# Mutating a minibinder against adenylyl-sulfate kinase

The target is an Actinomycetes adenylyl-sulfate kinase, an enzyme of sulfate assimilation.

Target sequence: MTLDALPMAFVAFTGPQASGKSTVAGALSEELRREGERVALVELDQIAEMALPSLPSWDTAARIFAMVAGAWARADLTCVIAEGISSQDEVSLLLDHVPPAAAMITVAMTTPFEAALPRAQADPTRGSSRDRDWLAERYREWSLEKARISADVLLDASQLSLDQCVRRLTADIQSARSLHT

Starting binder, 72 residues: EEPPEAYARYMSPEEREEFRKIYEELLREARAATPEERKEIVLRYFSYYESKGVSPSMLHEIIRFVRKSLRQ

The predicted pose of the binder on its target:
């Protein structure tokens, strides 16, 4: 069958806590649904919460997360958004489950620590990420890890509005799909 | 440094050479093909090299770099 079917888009969001990745991923999913797409938004934290307080390890949660995202990618959806990872090892784990025909887009948040900290501290639902020293260490780790990630899109949530981030990403998805059609 | 080699610097020498070979083969064939033909070429390369033990994650990365190169 040689249909000009819309290729499934698989969008992976990478970045540290308070970088805006969850907010942007959520807004992207809502915009795509508004445009008529069938979207699954898969969040690592929600997968991990299924087993708390007895979660054996975050690595276990990440493996299950990748399996879940891959299963949705095979379930007649037009887009899967996987959010909550922050390392190339986690990107590779996801990619091992992504169908060959999928248009893959990897997003890396480049929001600087000094913009992220006030955002985290203004959110009463956050825990450790509200602590300056804890968050600074996560951003130091991210600065090293980001160099290993082959991102298609770099987003600084302090420089772009939420609408601008979503418009950028919808355009990037269209571009990635063009190669596959 | 080319986009595939920038990524490959985090790989073993053996992995980098394998990545480079598949990337160059796929890019050459994809450039010679229409956009419609490229989907089948990508799927054929994925199936073939996966059967040879290349990880799906490496194959997805190769395809991403080919896509970027075709846009330039």
């Amino acid at each position: 069958m040689t249909l000009d079917a819309l290729p499934m888009a698989f969008v992976a969001f990478t970045g540290p806590q308070a970088s805006g990745k969850s907010t942007v991923a959520g807004a992207l999913s809502e915009e795509l649904r508004r445009e008529g797409e069938r979207v699954a938004l898969v969040e690592l934290d929600q997968i991990a919460e299924m087993a708390l307080p007895s979660l054996p390890s975050w690595d276990t949660a990440a493996r299950i997360f990748a399996m879940v995202a891959g299963a949705w990618a095979r379930a007649d959806l037009t887009c899967v958004i996987a959010e909550g990872i922050s390392s190339q090892d986690e990107v590779s784990l996801l990619l091992d489950h992504v169908p060959p025909a999928a248009a893959m887009i990897t997003v890396a948040m480049t929001t600087p620590f000094e913009a992220a900290l006030p955002r985290a501290q203004a959110d009463p639902t956050r825990g450790s990420s509200r602590d300056r020293d804890w968050l600074a260490e996560r951003y130091r780790e991210w600065s090293l890890e980001k160099a290993r990630i082959s991102a298609d899109v770099l987003l600084d949530a302090s420089q772009l509005s939420l609408d601008q981030c979503v418009r950028r990403l919808t355009a990037d998805i269209q571009s990635a799909r063009s190669l596959h059609t | 440094e080319e986009p595939p080699e920038a990524y490959a610097r985090y790989m073993s020498p053996e992995e980098r050479e394998e990545f480079r070979k598949i990337y160059e083969e796929l890019l050459r064939e994809a450039r010679a093909a229409t956009p419609e033909e490229r989907k089948e070429i990508v799927l054929r390369y994925f199936s073939y090299y996966e059967s040879k033990g290349v990880s799906p994650s490496m194959l997805h990365e190769i395809i991403r770099f080919v896509r970027k190169s075709l846009r330039q």

The site on the target combined a nonpolar patch (L95, V98, P100, A101), the acids D96 and D152, exposed backbone around S150, and the C-terminal helix. Below, residues numbered above 72 always belong to the target, and the rest to the binder. Every structure and binding outcome here comes from computation, not experiment.

## Y10G/R67K

Binder Y10, in helix 1, lay against target A147 and R148, hydrogen-bonding to the A147 backbone. R67, in helix 4, bonded to the M104 backbone and formed a salt bridge with D152. Predicted binding improved, making this variant the running best. G10 only grazed R148, and K67 only A176, so the contacts do not explain the gain.

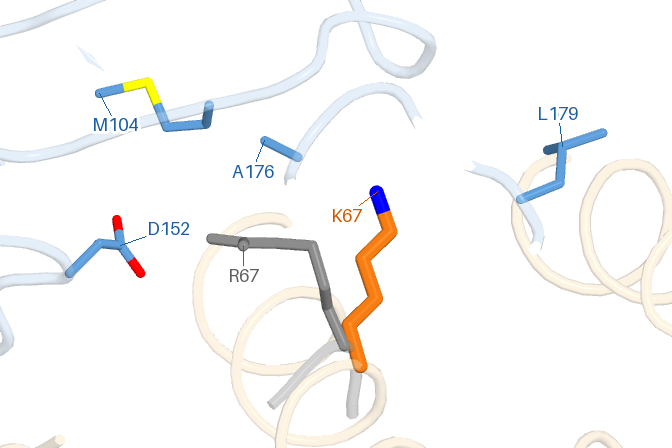
R67K near target M104, D152, A176 and L179, with the old side chain gray, the new orange and the target blue. Throughout, dashed lines are the polar contacts of just the one model drawn; a bond that most other predictions lack is treated as absent in the text.

## E36G/K39L/K68R

Loop residue E36 had no lasting contact, helix 3's K39 rested on target L179, and helix 4's K68 brushed A151 and D152. The variant was predicted to bind far worse. It could not be placed reliably, leaving the cause open.

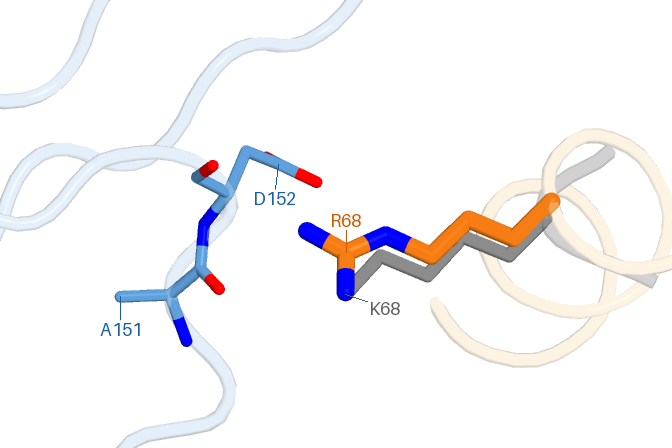
K68R overlaid on the earlier pose, beside target A151 and D152.

## A6T/L43A/S55V/K68I

L43, in helix 3, covered target P100 and A101, while A6, S55 and K68 made only glancing contacts. The predicted loss was large, with no dependable pose. Shortening the leucine may have uncovered the nonpolar patch.

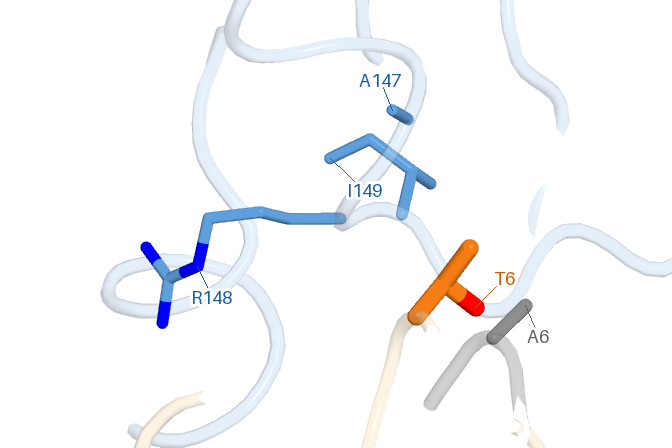
A6T beside target A147, R148 and I149.

## Y7H/P35L

Y7, in helix 1, leaned on target Q88, and loop residue P35 skimmed L179. Predicted affinity was lower. H7 held no lasting contact, and L35 merely brushed L179 and H180. The smaller ring may have fallen short of Q88.

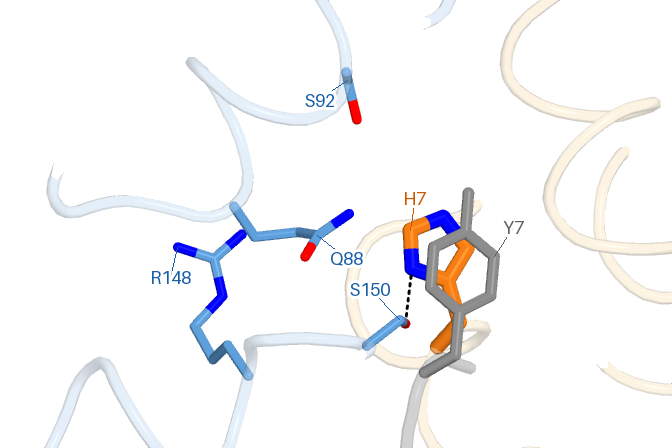
Y7H with target Q88, S92, R148 and S150.

## P4L/E61S/K68R

Helix 1's P4 lay off the interface, helix 4's E61 pressed on target L95, and K68 grazed A151 and D152. Predicted binding was reduced, and the pose became uncertain. Serine may be too short to cover L95 as glutamate's carbon chain did.

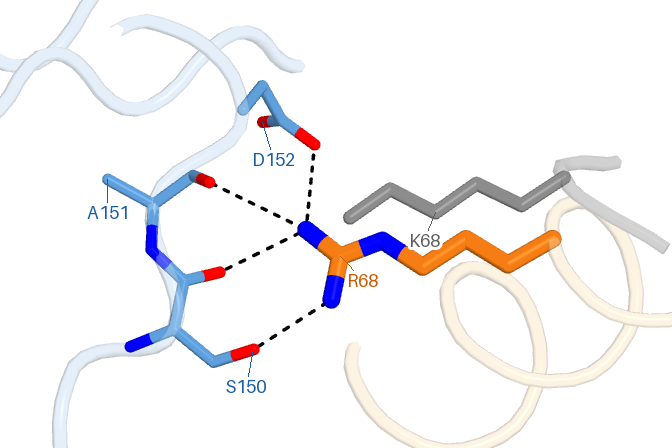
K68R near target S150, A151 and D152.

## V42I/H60R/R71A

H60, in helix 4, nestled among target L95, V98 and P100 and hydrogen-bonded to the V98 backbone. V42 had no steady partner, and R71 skimmed T181. The predicted effect was strongly negative, with no clear placement. Flexible, charged arginine probably suits this nonpolar patch less than a compact ring does.

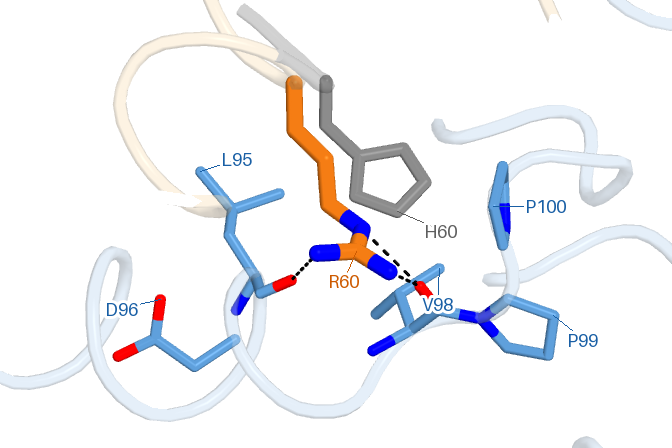
H60R among target L95, D96, V98 and P100.

## E36V/H60I

This variant replaced the noncontacting E36 and, again, the histidine bonded to target V98. Predicted affinity was much lower, and no reliable pose emerged. Isoleucine is nonpolar but lacks a side-chain donor, suggesting that histidine's shape and hydrogen bond matter together.

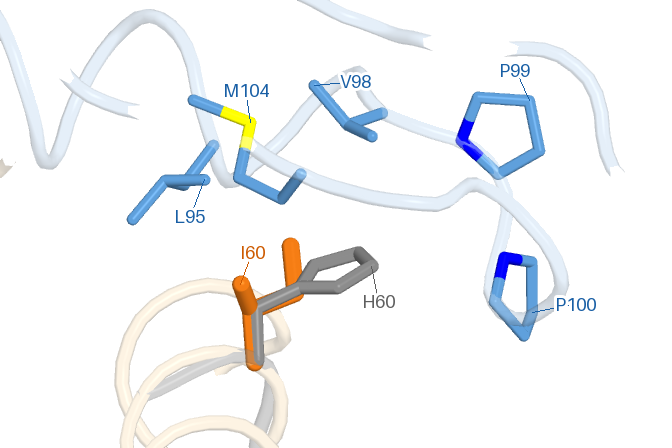
H60I overlaid on the earlier pose, with target L95, V98, P100 and M104.

## Y7F/E36G/I63V/K68R

Y7 rested on target Q88, K68 lightly touched A151 and D152, and E36 and I63 had no steady partners. The variant was predicted to bind better and became the running best. F7 met both Q88 and S150, and E61 gained a hydrogen bond to Q88. R68 bonded to S150 and the A151 backbone and formed a salt bridge with D152. Arginine's multiple donors plausibly suit this oxygen-rich loop, although K68R had also appeared in two predicted losses.

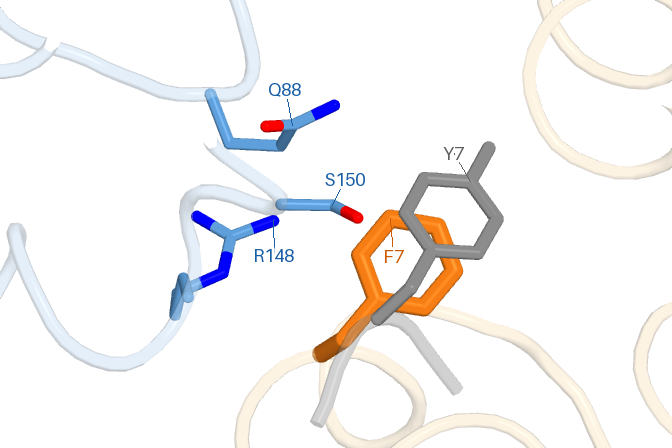
Y7F with target Q88, R148 and S150.

## A6I/P13G/T34P/K39L

A6, in helix 1, sat against target A147, K39 grazed H180, and P13 and T34 were outside the interface. A large predicted loss followed, without a trustworthy pose. Crowding at position 6 or altered backbone flexibility could be responsible.

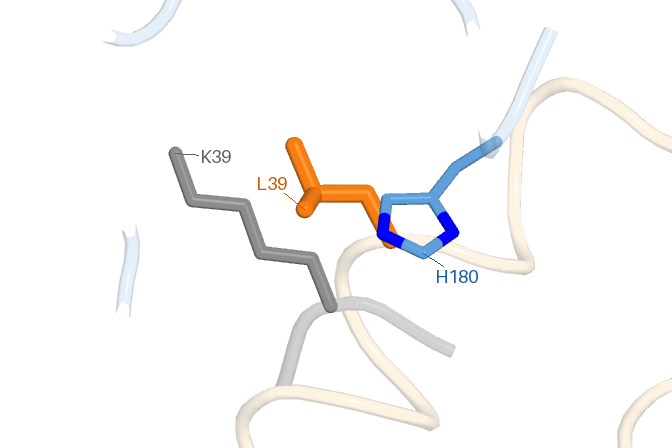
K39L beside target H180.

## L43S/F65N

L43 covered target P100 and A101, and helix 4's F65 lay on S150. Predicted binding fell sharply, and the placement was unclear. As with L43A, lost nonpolar bulk is a likely cause, though neither mutation at 43 was tested alone.

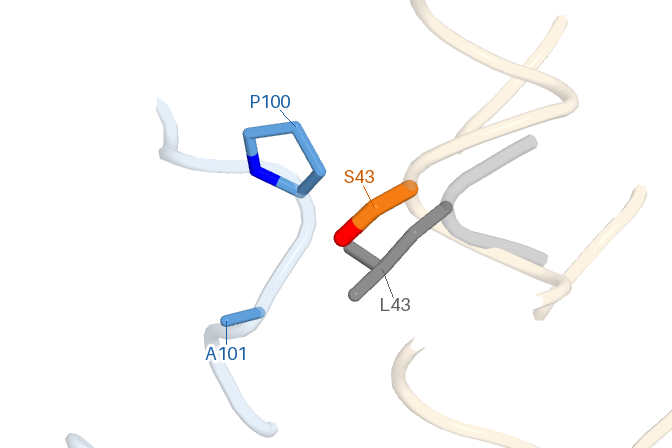
L43S beside target P100 and A101.

## M11L/V42I

Neither loop residue M11 nor helix 3's V42 touched the target consistently. Predicted binding was essentially unchanged, so the running best stayed. I42 just reached P100, while R68 lost its hydrogen bond to S150; these shifts were perhaps minor or offsetting.

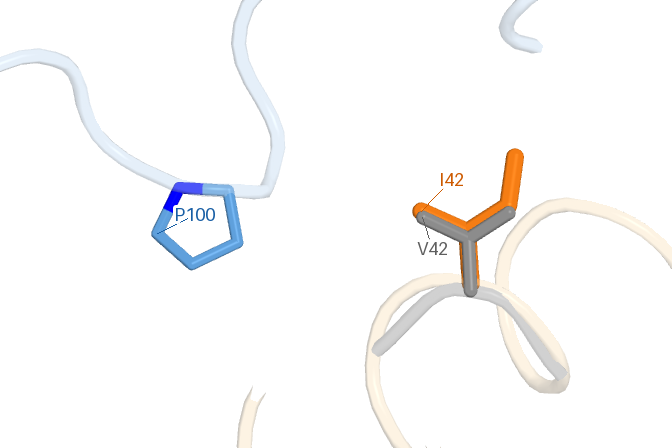
V42I near target P100.

## R9S/K39L/V42I

Of these residues, only K39 touched the target, lightly, at H180. The variant was predicted to bind much worse. It had no credible pose, and the sparse earlier contacts offer no explanation.

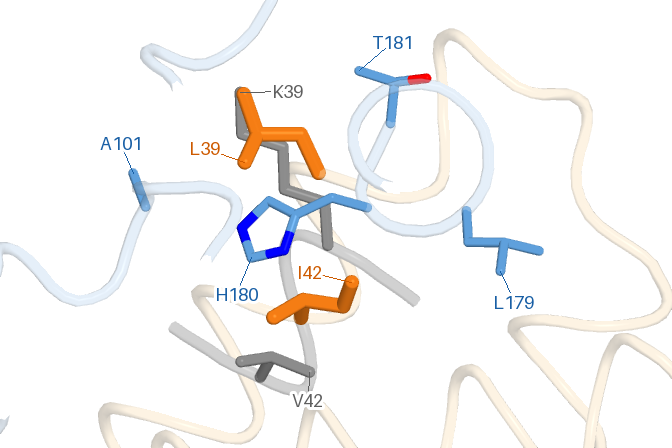
K39L/V42I with target A101, L179, H180 and T181.

## P35I/K67M

P35 brushed target T181, and K67 by now hydrogen-bonded to H180. Predicted affinity was far lower, with the pose unresolved. Methionine cannot donate that bond, and replacing proline may also have loosened the binder's loop.

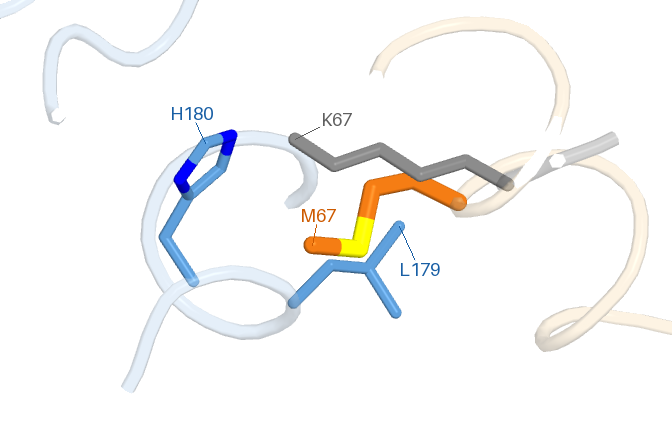
K67M near target L179 and H180.

## P13G/K39L/R71A

P13, in helix 2, had no steady contact, while K39 and R71 skimmed target H180 and L179, respectively. The predicted effect was again strongly negative, without a reliable placement. Such faint contacts do not account for it.

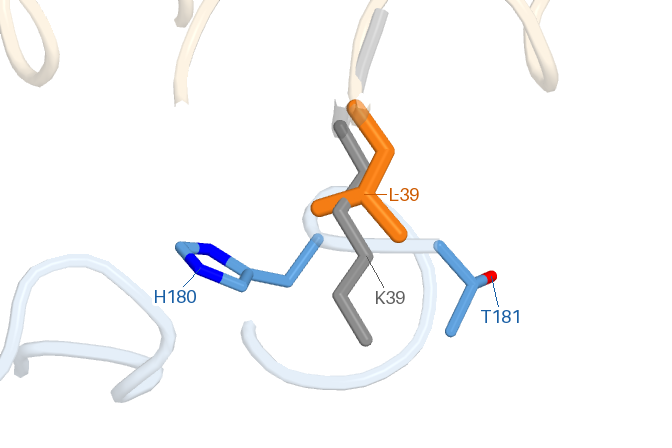
K39L overlaid on the earlier pose, near target H180 and T181.

## P4L/S69E

Neither P4 in helix 1 nor S69 in helix 4 had a lasting target contact. The result was a predicted gain, and both mutations were carried forward. The new residues also stayed off the interface, but R68 gained a bond to the S150 backbone and K67 lost its bond to H180. The effect was presumably indirect.

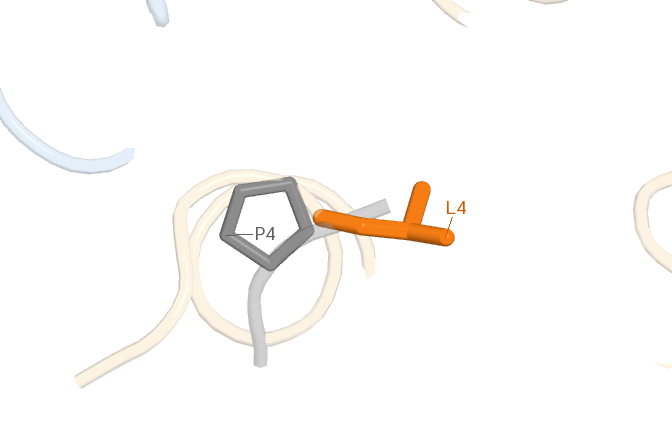
P4L, with no target residue close enough to draw.

## R64I/R68Y

Both helix 4 arginines formed salt bridges with target D152. R64 also bonded to T106 and the I149 and S150 backbone, and R68 to S150 and A151. Predicted binding was greatly reduced, with no dependable pose. Neutral replacements probably dismantled this polar network.

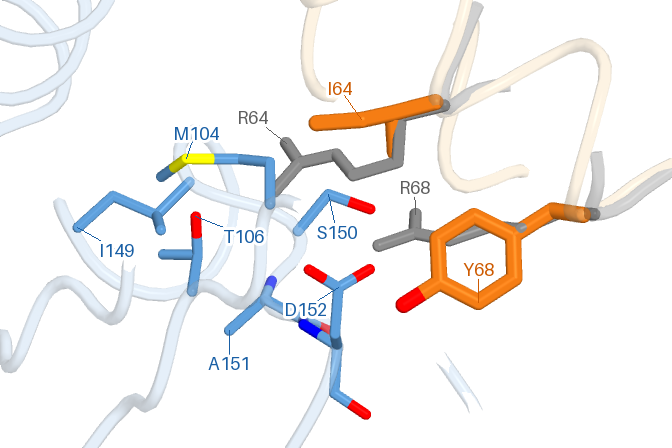
R64I/R68Y overlaid on the earlier pose, with target T106, I149, S150, A151 and D152.

## F7W/K39M/S57Q/R64N

F7 leaned on target Q88, K39 grazed L179, and R64 paired with D152. S57, in helix 4, fitted against S92 and L95 and bonded to D96 through both backbone and side chain. The predicted loss was large and the pose uncertain. Glutamine may crowd D96, while asparagine lacks arginine's reach and charge.

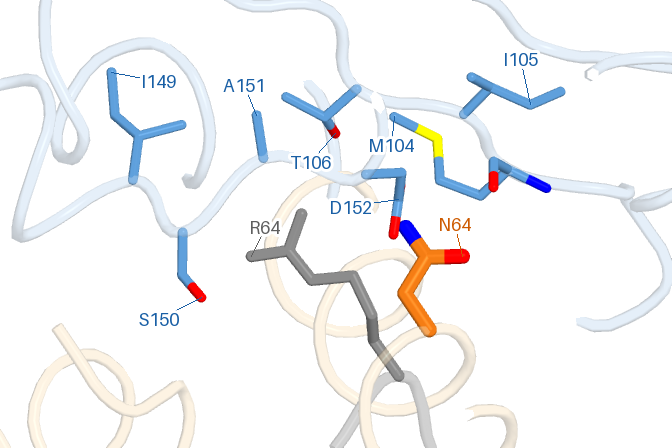
R64N overlaid on the earlier pose, with target T106, I149, S150 and D152.

## A30F/K39L/V42I

A30, in helix 2, and V42 lacked steady contacts, and K39 brushed target L179. The variant was predicted to bind far better and became the running best. F30 grazed L179, I42 lay against H180, and L39 met A101 while forming a backbone-to-backbone hydrogen bond with H180. Binder R38 gained contacts with L179 and the T181 backbone, and the P3 backbone bonded to S150.

Added nonpolar surface may have helped seat the target's C-terminus along helix 3. Yet K39L/V42I had accompanied a large predicted loss alongside R9S, before P4L/S69E was adopted, so no single mutation can take the credit.

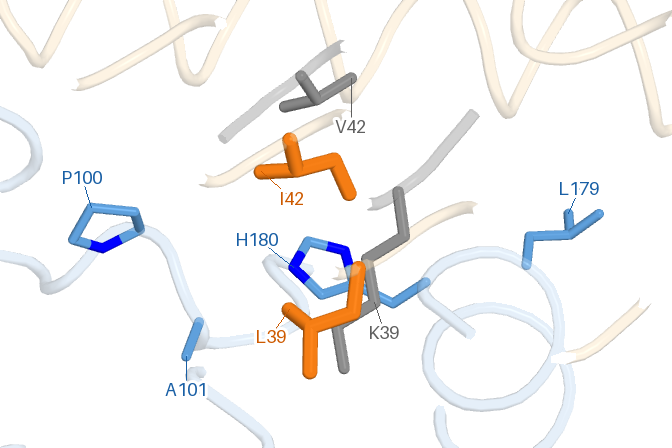
K39L/V42I with target P100, A101, L179 and H180.

## The resulting design

The overall best carried P4L/Y7F/Y10G/A30F/E36G/K39L/V42I/I63V/R67K/K68R/S69E. Its interface was modelled with confidence, and its predicted affinity was far higher than the starting binder's.

Final sequence: EEPLEAFARGMSPEEREEFRKIYEELLREFRAATPGERLEIILRYFSYYESKGVSPSMLHEIVRFVKRELRQ

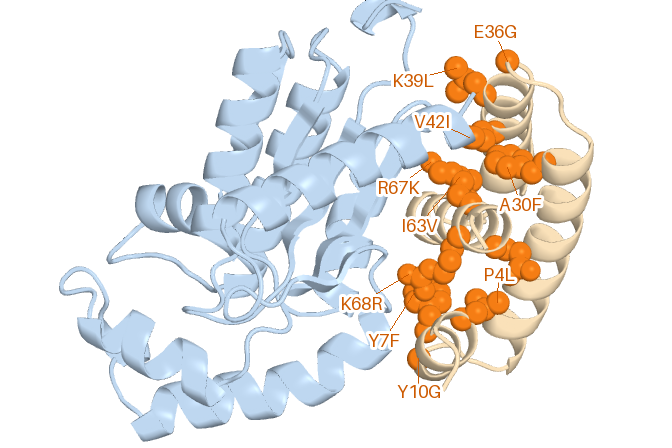
The final complex, with the target pale blue, the binder pale orange and mutated side chains as orange spheres.

## What this target wants

The predictions favor an interface built on binder helix 4: a small hydroxyl side chain at 57 for target D96, histidine at 60 for the nonpolar patch and V98 backbone, and arginines at 64 and 68 for D152 and its loop. They also favor nonpolar L39, I42, L43 and F46 facing target P100, A101 and H180, aromatic rings at 7 and 65 near Q88 and S150, and lysine at 67 by the C-terminal helix.

They argue against shrinking L43, replacing H60 or removing the charge at 64. Because mutations always came in groups, these preferences are inferences, and K39L and K68R show that one mutation can accompany either a predicted gain or a loss.